Researcher: The target is a beta-lactamase-related domain-containing protein from Strongyloidea.

Target sequence: MQSLAAICVAMKVYRGECSYSDKVTRFWPEFGKNGKEEITIDMILTHQAGLPYFDEDITLDDAKDKAKISKIIEEESPKHPPGSQIAYHPITFGWLIDQVFCRIDAKHRSVGEFFREEIRDKLGTNCYQKTLILKQLCLPI

Starting binder: QSSEEERKEEIEEIKEMIEILEELRKELEEPQEKDPNKALAELIKVLSQMIKNLKKELRRLESQ

A model of the two together, with the target as the first chain:
């Protein structure tokens, strides 16, 4: 369910805070090392970043450490040239987009935090929908 | 038993997500009518496609 990340990015594009064609390095310079300097936001959203898995396993303790997750992603090398093919990112997508999104957001919010504050709270959405969003994004609760 | 429980939970989660997204799209329609905006039209388009896909998945799960 990558749909919420796509909505939140589309809202950022609507607000003029980014473009789909922006390189991730515009917001996260350290991301570009190891051959990632040409990866764009739309490549992540469409599973073309070449990052279908990380060489390093992410533990439950790692999941609580945003800086550790950032380092894992920064040190990762693409498994294929970015943009050259679609290779589905079922494990990595949530980690990738959340790290990118918090750097786009002026308040440094995760996708889930942004959705809660900008959509759910404004619509009066109940706690069940909040729980679904957090599960889909693998965010700390 | 746990597989059926997981399927029922997924169905409810999809229904709730459809409701959120439909409400958001509804809130964006008036601003788009008053002051058409290309990026807002794209956001509405993304919302509509996701709602369509979620409804398709919902029908698939409910037919199992």
């Amino acid at each position: 369910m990558q749909s919420l990340a796509a909505i939140c990015v589309a809202m950022k594009v609507y607000r003029g805070e980014c473009s789909y064609s922006d390189k991730v390095t515009r917001f996260w310079p350290e991301f570009g090392k190891n051959g990632k300097e040409e990866i764009t936001i739309d490549m992540i959203l469409t599973h073309q970043a070449g990052l279908p898995y990380f060489d390093e396993d992410i533990t439950l303790d790692d999941a609580k450490d945003k800086a550790k997750i950032s380092k894992i992603i920064e040190e990762e090398s693409p498994k294929h040239p970015p943009g050259s093919q679609i290779a589905y990112h079922p494990i990595t997508f949530g980690w990738l987009i959340d790290q990118v999104f918090c750097r786009i957001d002026a308040k440094h919010r995760s996708v889930g935090e942004f959705f809660r504050e900008e959509i759910r709270d404004k619509l009066g959405t109940n706690c069940y929908q909040k729980t679904l969003i957090l599960k889909q994004l693998c965010l700390p609760i | 038993q746990s597989s059926e429980e997981e399927r029922k939970e997924e169905i409810e989660e999809i229904k709730e997500m459809i409701e959120i997204l439909e409400e958001l799209r509804k809130e964006l329609e008036e601003p788009q009518e008053k002051d058409p905006n290309k990026a807002l039209a794209e956001l509405i388009k993304v919302l509509s496609q996701m709602i369509k896909n979620l409804k398709k998945e919902l029908r698939r799960l409910e037919s199992q």

Modeller: All structures and binding effects here are computed, not measured.

Researcher: True or false: compared with the starting binder, Glu13→Ala/Glu16→Lys changes predicted binding very little.

Modeller: False; predicted binding deteriorates. On the binder's first helix, Glu13 originally rests against target Leu132, while Glu16 meets target Tyr128 and hydrogen-bonds to Gln129. Shortening one side chain and reversing the other's charge may disrupt this, but the variant cannot be placed reliably. The starting binder remains the incumbent, the best so far and the basis for further swaps.

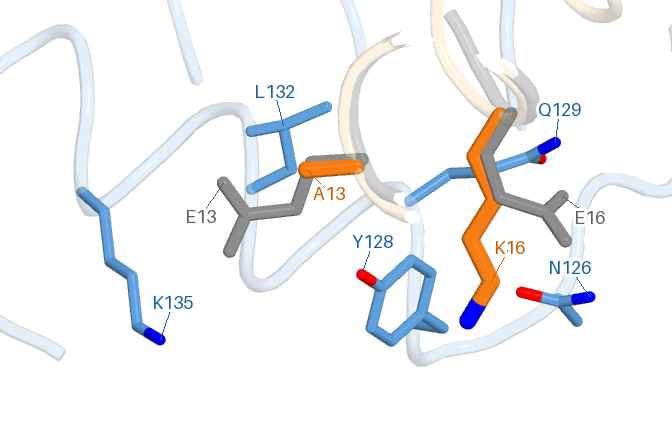
Glu13→Ala/Glu16→Lys overlaid on the starting pose, with old side chains gray, new ones orange, and target residues, including Tyr128, Gln129 and Leu132, blue. Throughout, dashed lines are the polar contacts of just the one model drawn; the text counts only contacts that most of the models share.

Researcher: Say what Ile20→Thr/Leu40→Val/Leu47→Met does to the interaction.

Modeller: It loosens the modelled interaction. The original residues touch target Thr125, Tyr14 and Ile7, respectively. Threonine and valine offer less nonpolar surface, and methionine adds flexibility. Any of these could matter, but the new pose is uncertain.

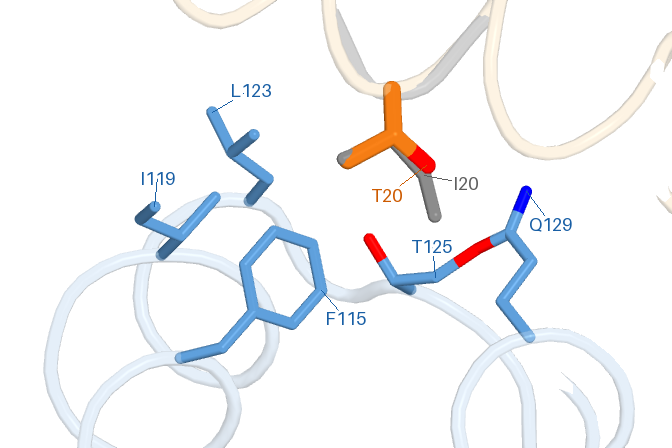
Ile20→Thr overlaid on the starting pose, near target Ile119, Leu123 and Thr125.

Researcher: Is the predicted effect of Glu13→Lys/Met50→Leu on affinity positive, negative, or null?

Modeller: Negative, as computed. Met50, on the binder's second helix, lies against target Ser3 and Ile7, and branched leucine may fit there less easily. The charge reversal beside target Leu132 is another candidate, with no dependable structure to decide between them.

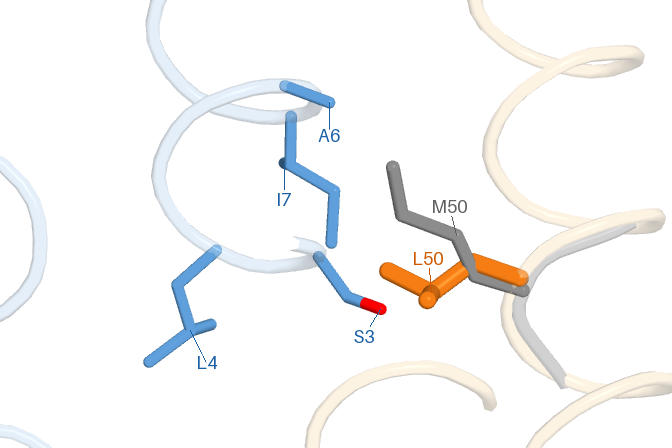
Met50→Leu overlaid on the starting pose, near target Ser3, Leu4 and Ile7.

Researcher: Does Glu16→Arg/Leu47→Ala give better predicted affinity than the incumbent has?

Modeller: No, poorer predicted affinity. Arginine cannot accept hydrogen bonds as glutamate's side chain does, which may matter at target Gln129. Alanine removes most of the side chain that meets target Ile7. Both explanations are tentative, since the new contacts are unresolved.

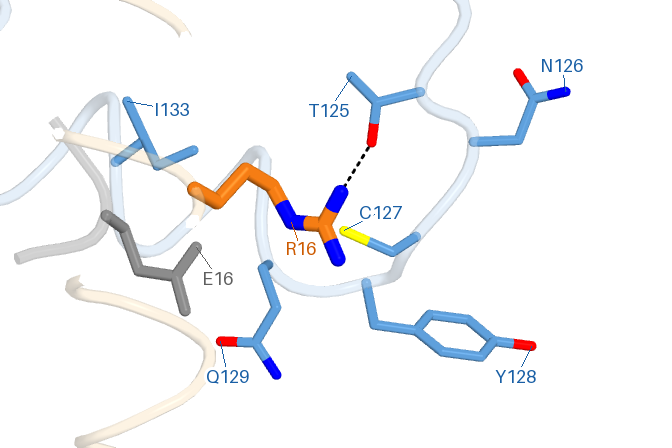
Glu16→Arg with target Thr125, Tyr128 and Gln129.

Researcher: Any predicted binding penalty from Met17→Trp/Glu23→Leu/Ala39→Phe?

Modeller: Yes, a penalty is predicted. In the incumbent, Met17 meets target Ile133, Glu23 meets target Leu123, and Ala39 nestles against target Val13 and Tyr14. Those partners are largely nonpolar, but the added rings may be too bulky. No clear arrangement emerges to check that.

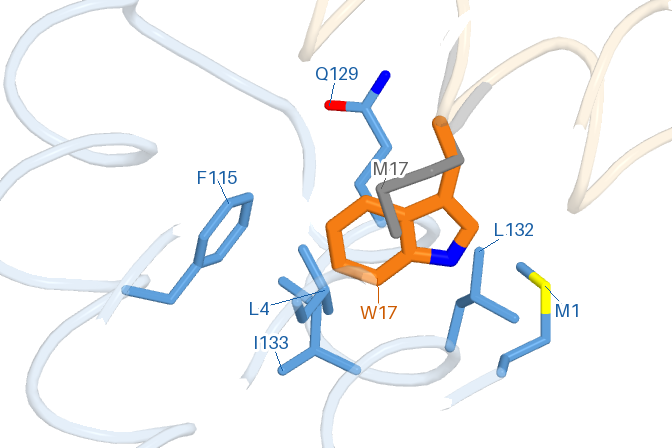
Met17→Trp overlaid on the starting pose, near target Phe115, Leu132 and Ile133.

Researcher: True or false: Glu16→Leu/Ala39→Leu/Leu40→Tyr leaves modelled binding about the same.

Modeller: False; modelled binding weakens. Binder Ala39 and Leu40 both touch target Tyr14, so enlarging them together could crowd its ring. Leucine at binder position 16 also lacks a side-chain group to hydrogen-bond with target Gln129. Where this design sits is unclear.

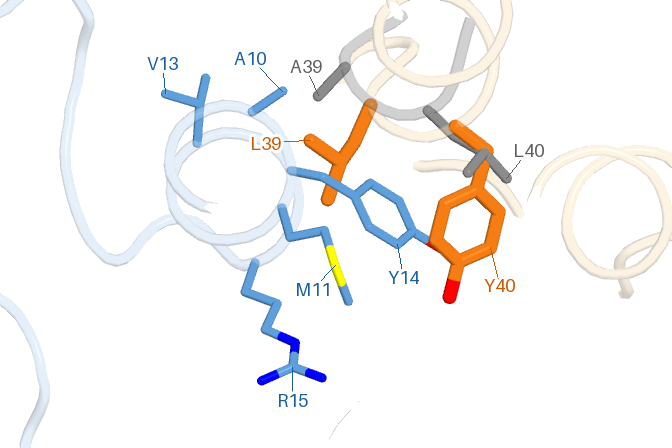
Ala39→Leu/Leu40→Tyr overlaid on the starting pose, near target Val13 and Tyr14.

Researcher: Say what Glu16→Tyr/Ala39→Leu/Met50→Gln does to the interaction.

Modeller: It is predicted to loosen it, leaving no trustworthy pose. Glutamine puts a polar amide where methionine covers target Ile7, plausibly a poor match. The other swaps add bulk near target Tyr128 and Val13, so the cause isn't isolated.

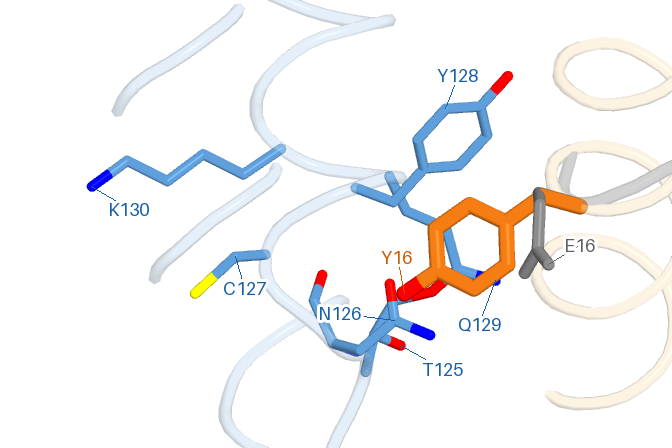
Glu16→Tyr overlaid on the starting pose, near target Tyr128, Gln129 and Lys130.

Researcher: Is the computed effect of Glu12→Phe/Asn37→Tyr on affinity positive, negative, or null?

Modeller: Negative, by prediction. Binder Glu12 has no consistent target partner, while Asn37, in the binder's loop, leans on target Tyr14. A large ring might suit that loop poorly, though the variant's placement is too doubtful to tell.

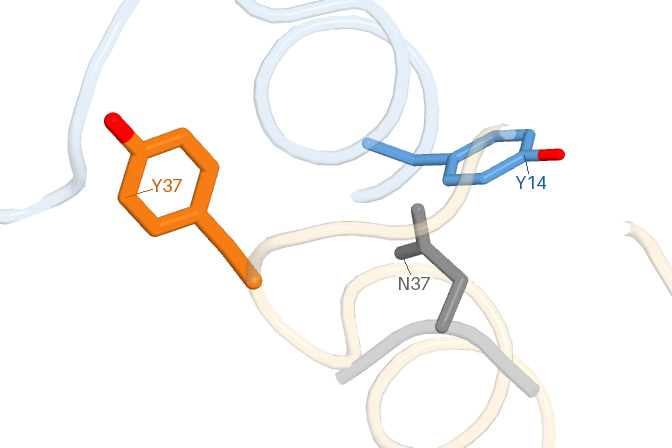
Asn37→Tyr overlaid on the starting pose, beside target Tyr14.

Researcher: Does Leu21→Tyr/Leu24→Val/Leu47→Asn improve on the incumbent's expected affinity?

Modeller: No, expected affinity is poorer. Binder Leu21 only grazes target Ile7, whereas Leu24 and Leu47 sit against target Ile119 and Ile7, respectively. Shorter valine and polar asparagine may cover those hydrocarbon side chains less well. The variant's own contacts can't be established.

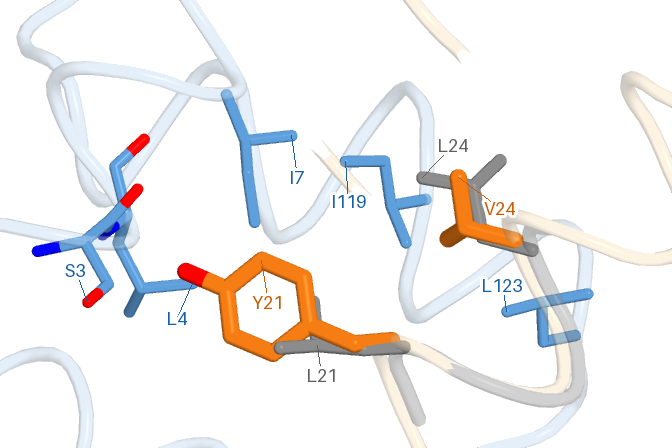
Leu21→Tyr/Leu24→Val overlaid on the starting pose, near target Ile7, Ile119 and Leu123.

Researcher: Any modelled binding penalty from Asn37→Ala/Leu54→Val?

Modeller: Yes, a modelled penalty, and an uncertain pose. Alanine trims the side chain that meets target Tyr14. Binder Leu54 makes no lasting target contact, so any effect there could be indirect, perhaps through valine's lower preference for helices.

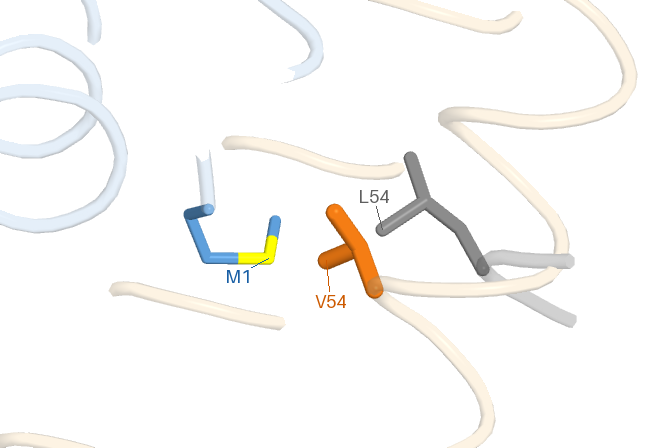
Leu54→Val with target Met1.

Researcher: True or false: Glu9→Gly/Ala39→Glu/Leu47→Glu makes little difference to predicted binding.

Modeller: False; predicted binding worsens. The new glutamates put charge at positions facing target Val13, Tyr14 and Ile7, where shedding water would probably be costly. Binder Glu9 has no regular target partner, but glycine can destabilize a helix. No convincing complex is available to test either idea.

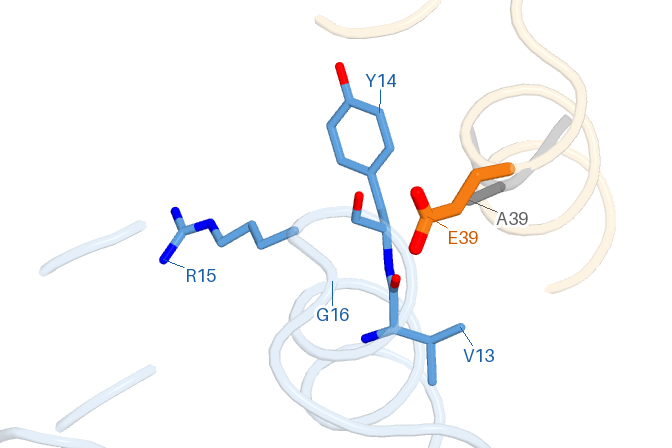
Ala39→Glu overlaid on the starting pose, near target Val13, Tyr14 and Arg15.

Researcher: Say what Glu9→Lys/Glu13→Gln/Leu21→Val does to the interaction.

Modeller: The computed interaction loosens. Glutamine keeps roughly the shape that meets target Leu132, and the other two positions have little or no target contact. The old contacts don't explain the loss, and the new ones are unknown.

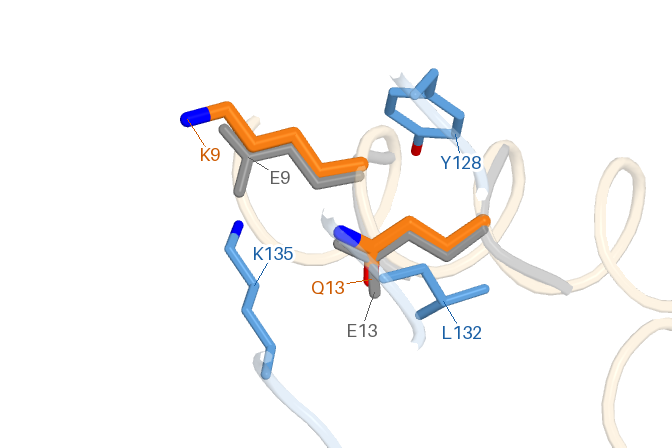
Glu9→Lys/Glu13→Gln overlaid on the starting pose, near target Tyr128, Leu132 and Lys135.

Researcher: For Leu24→Trp/Leu40→Met, is the expected effect on affinity positive, negative, or null?

Modeller: The expected effect is negative. These leucines touch target Ile119 and Tyr14, respectively. Both replacements remain hydrophobic, suggesting a problem of shape, perhaps tryptophan's broad double ring. Without a settled pose, that is conjecture.

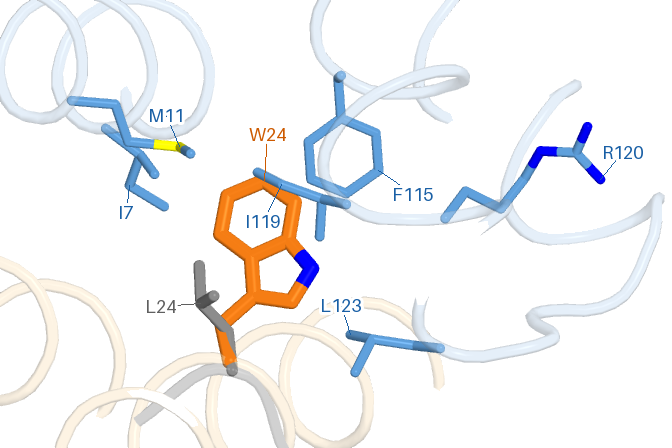
Leu24→Trp overlaid on the starting pose, near target Met11, Phe115 and Ile119.

Researcher: Does Glu16→Phe/Glu23→Arg give better computed affinity than the incumbent has?

Modeller: No, computed affinity falls. Phenylalanine cannot keep the side-chain hydrogen bond to target Gln129, and arginine reverses the charge beside target Leu123. Losing the acidic groups may hurt, although the bound geometry is unresolved.

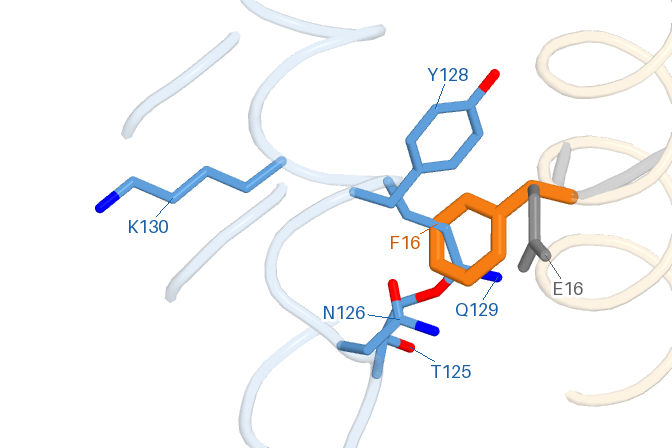
Glu16→Phe overlaid on the starting pose, near target Tyr128, Gln129 and Lys130.

Researcher: Any expected binding penalty from Glu12→Lys/Glu13→Gln?

Modeller: Yes, a penalty is expected. Of the original pair, only Glu13 consistently touches the target, at Leu132. Making this helix less negative may be unfavorable, but no reliable pose shows why. The starting binder is still the incumbent.

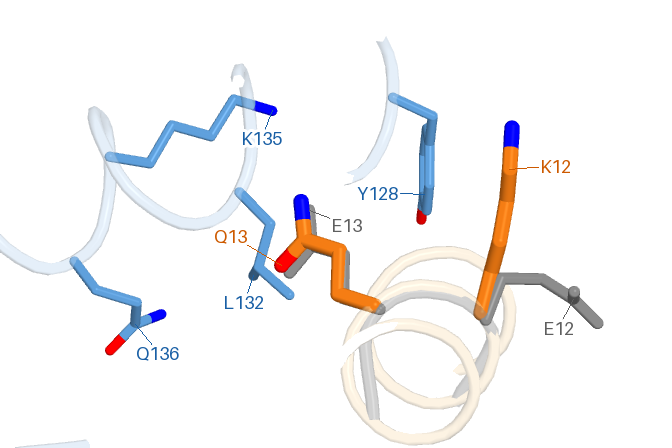
Glu12→Lys/Glu13→Gln overlaid on the starting pose, near target Leu132, Lys135 and Gln136.

Researcher: True or false: Pro31→Glu/Asn37→Asp/Leu47→Val changes predicted binding very little.

Modeller: False; predicted binding improves greatly. Binder Asp37 and Val47 keep their predecessors' partners, target Tyr14 and Ile7, and Glu31 brushes that tyrosine where proline had no stable contact. The binder also shifts: its Glu16 gains a salt bridge to target Arg120, and its Ile20 now lies against that arginine and target Phe115.

Removing proline may relax the end of the first helix, and smaller valine may let the binder settle differently, but no single swap can be credited. All three carry forward in the new incumbent.

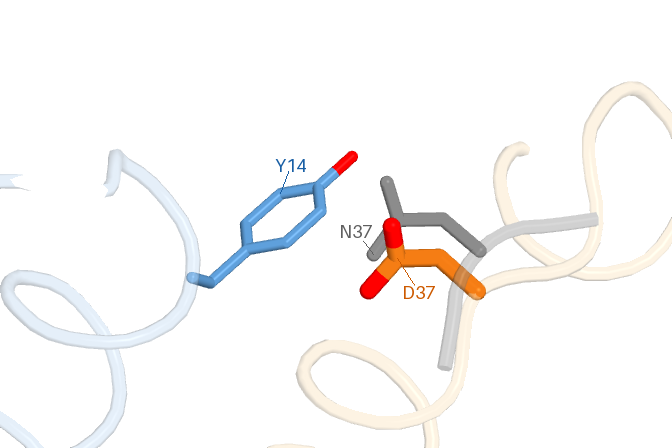
Asn37→Asp beside target Tyr14.

Researcher: Say what Ile20→Leu/Leu24→Phe does to the interaction.

Modeller: It tightens the predicted interaction. Binder Leu20 keeps target Phe115 and Arg120 as partners and adds Leu123. Binder Phe24 keeps target Ile119 and also reaches Met11. The wider nonpolar coverage seems to outweigh the loss of the salt bridge between binder Glu16 and target Arg120. This design becomes the incumbent.

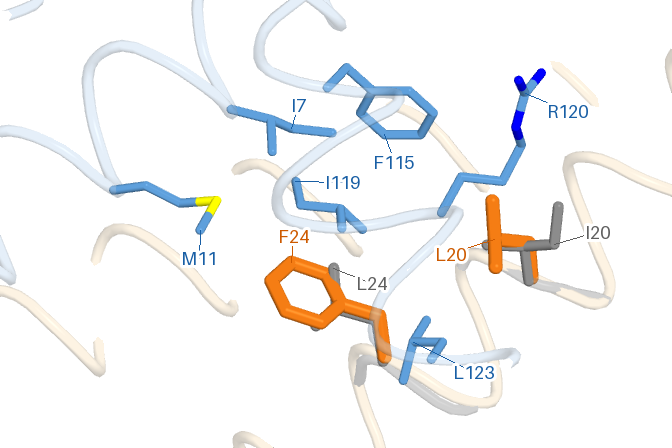
Ile20→Leu/Leu24→Phe near target Met11, Phe115, Ile119 and Leu123, with the old binder overlaid on the new pose.

Researcher: Is the modelled effect of Glu10→Arg/Met50→Tyr on affinity positive, negative, or null?

Modeller: Strongly negative, as modelled. Binder Met50 spans target Ser3, Leu4 and Ile7, but tyrosine misses Leu4. Elsewhere, binder Met17 loses target Phe115, and binder Leu20 loses target Leu123. The rigid ring may unseat the binder, though the charge reversal could contribute even without steady target contact at position 10 before or after. Neither swap is kept.

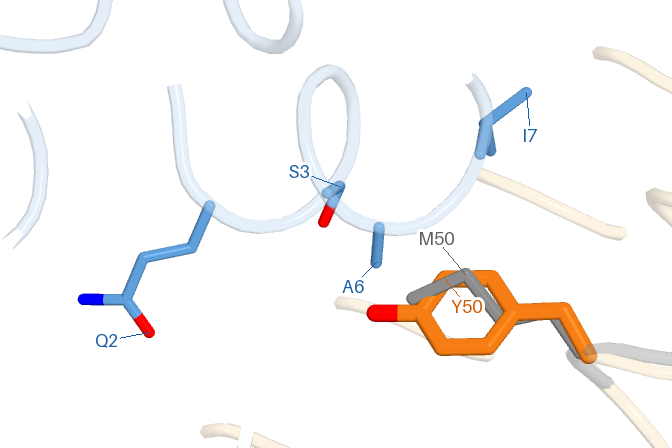
Met50→Tyr near target Ser3, Ala6 and Ile7, with the old binder overlaid on the new pose.

Researcher: Does Leu20→Tyr/Val47→Leu give better predicted affinity than the incumbent has?

Modeller: No, far poorer predicted affinity. Tyrosine may be too large or polar for leucine's place among target Phe115, Arg120 and Leu123. Restoring leucine against target Ile7 may also conflict with the shifted fit. No credible pose emerges, and the two effects can't be separated. The incumbent stays.

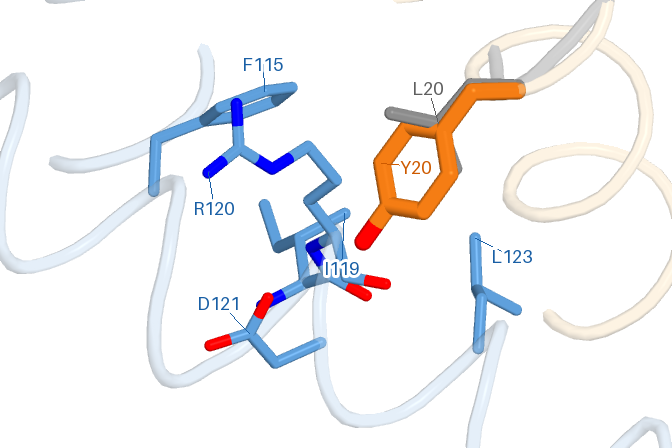
Leu20→Tyr overlaid on the incumbent's pose, near target Phe115, Arg120 and Leu123.

Researcher: Which design is best overall?

Modeller: The one carrying Ile20→Leu/Leu24→Phe/Pro31→Glu/Asn37→Asp/Leu47→Val. It is predicted to bind far better than the starting binder, with a confidently modelled interface.

Final binder: QSSEEERKEEIEEIKEMIELLEEFRKELEEEQEKDPDKALAELIKVVSQMIKNLKKELRRLESQ

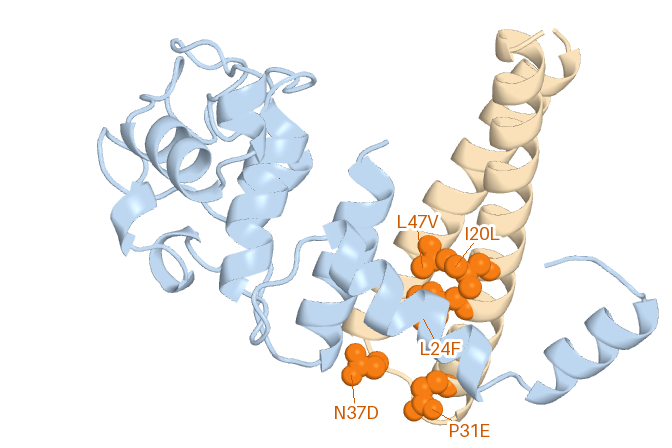
The whole final complex, with the target pale blue, the binder pale orange, and side chains that differ from the start as orange spheres.

Researcher: What does this target want from a binder?

Modeller: The predictions favor closely fitted hydrophobic side chains on both helices. On the binder's first helix, that means Met17 and Leu21 against target Phe115, leucine at 20 among target Phe115, Arg120 and Leu123, and phenylalanine at 24 bridging target Met11 and Ile119. Acidic binder Glu23 adds a salt bridge to target Lys130.

On the second helix, they favor aliphatic Leu43, Val46 and Val47 around target Ile7, with flexible Met50 reaching target Ser3 and Leu4 as well. Binder Asp37, small Ala39 and Leu40 gather around target Tyr14, while binder Glu42 meets target Tyr20.

They disfavor tyrosine at binder positions 20 and 50, tryptophan or valine at 24, bulk or charge at 39, and polar groups facing target Ile7. Designs replacing binder Glu13 or Glu16 also fare worse, though only the starting binder tests this. Every swap comes paired with at least one other, so these preferences are inferred from combinations. Overall, the predictions favor matching the shape of the target's nonpolar surface over simply adding larger hydrophobic side chains.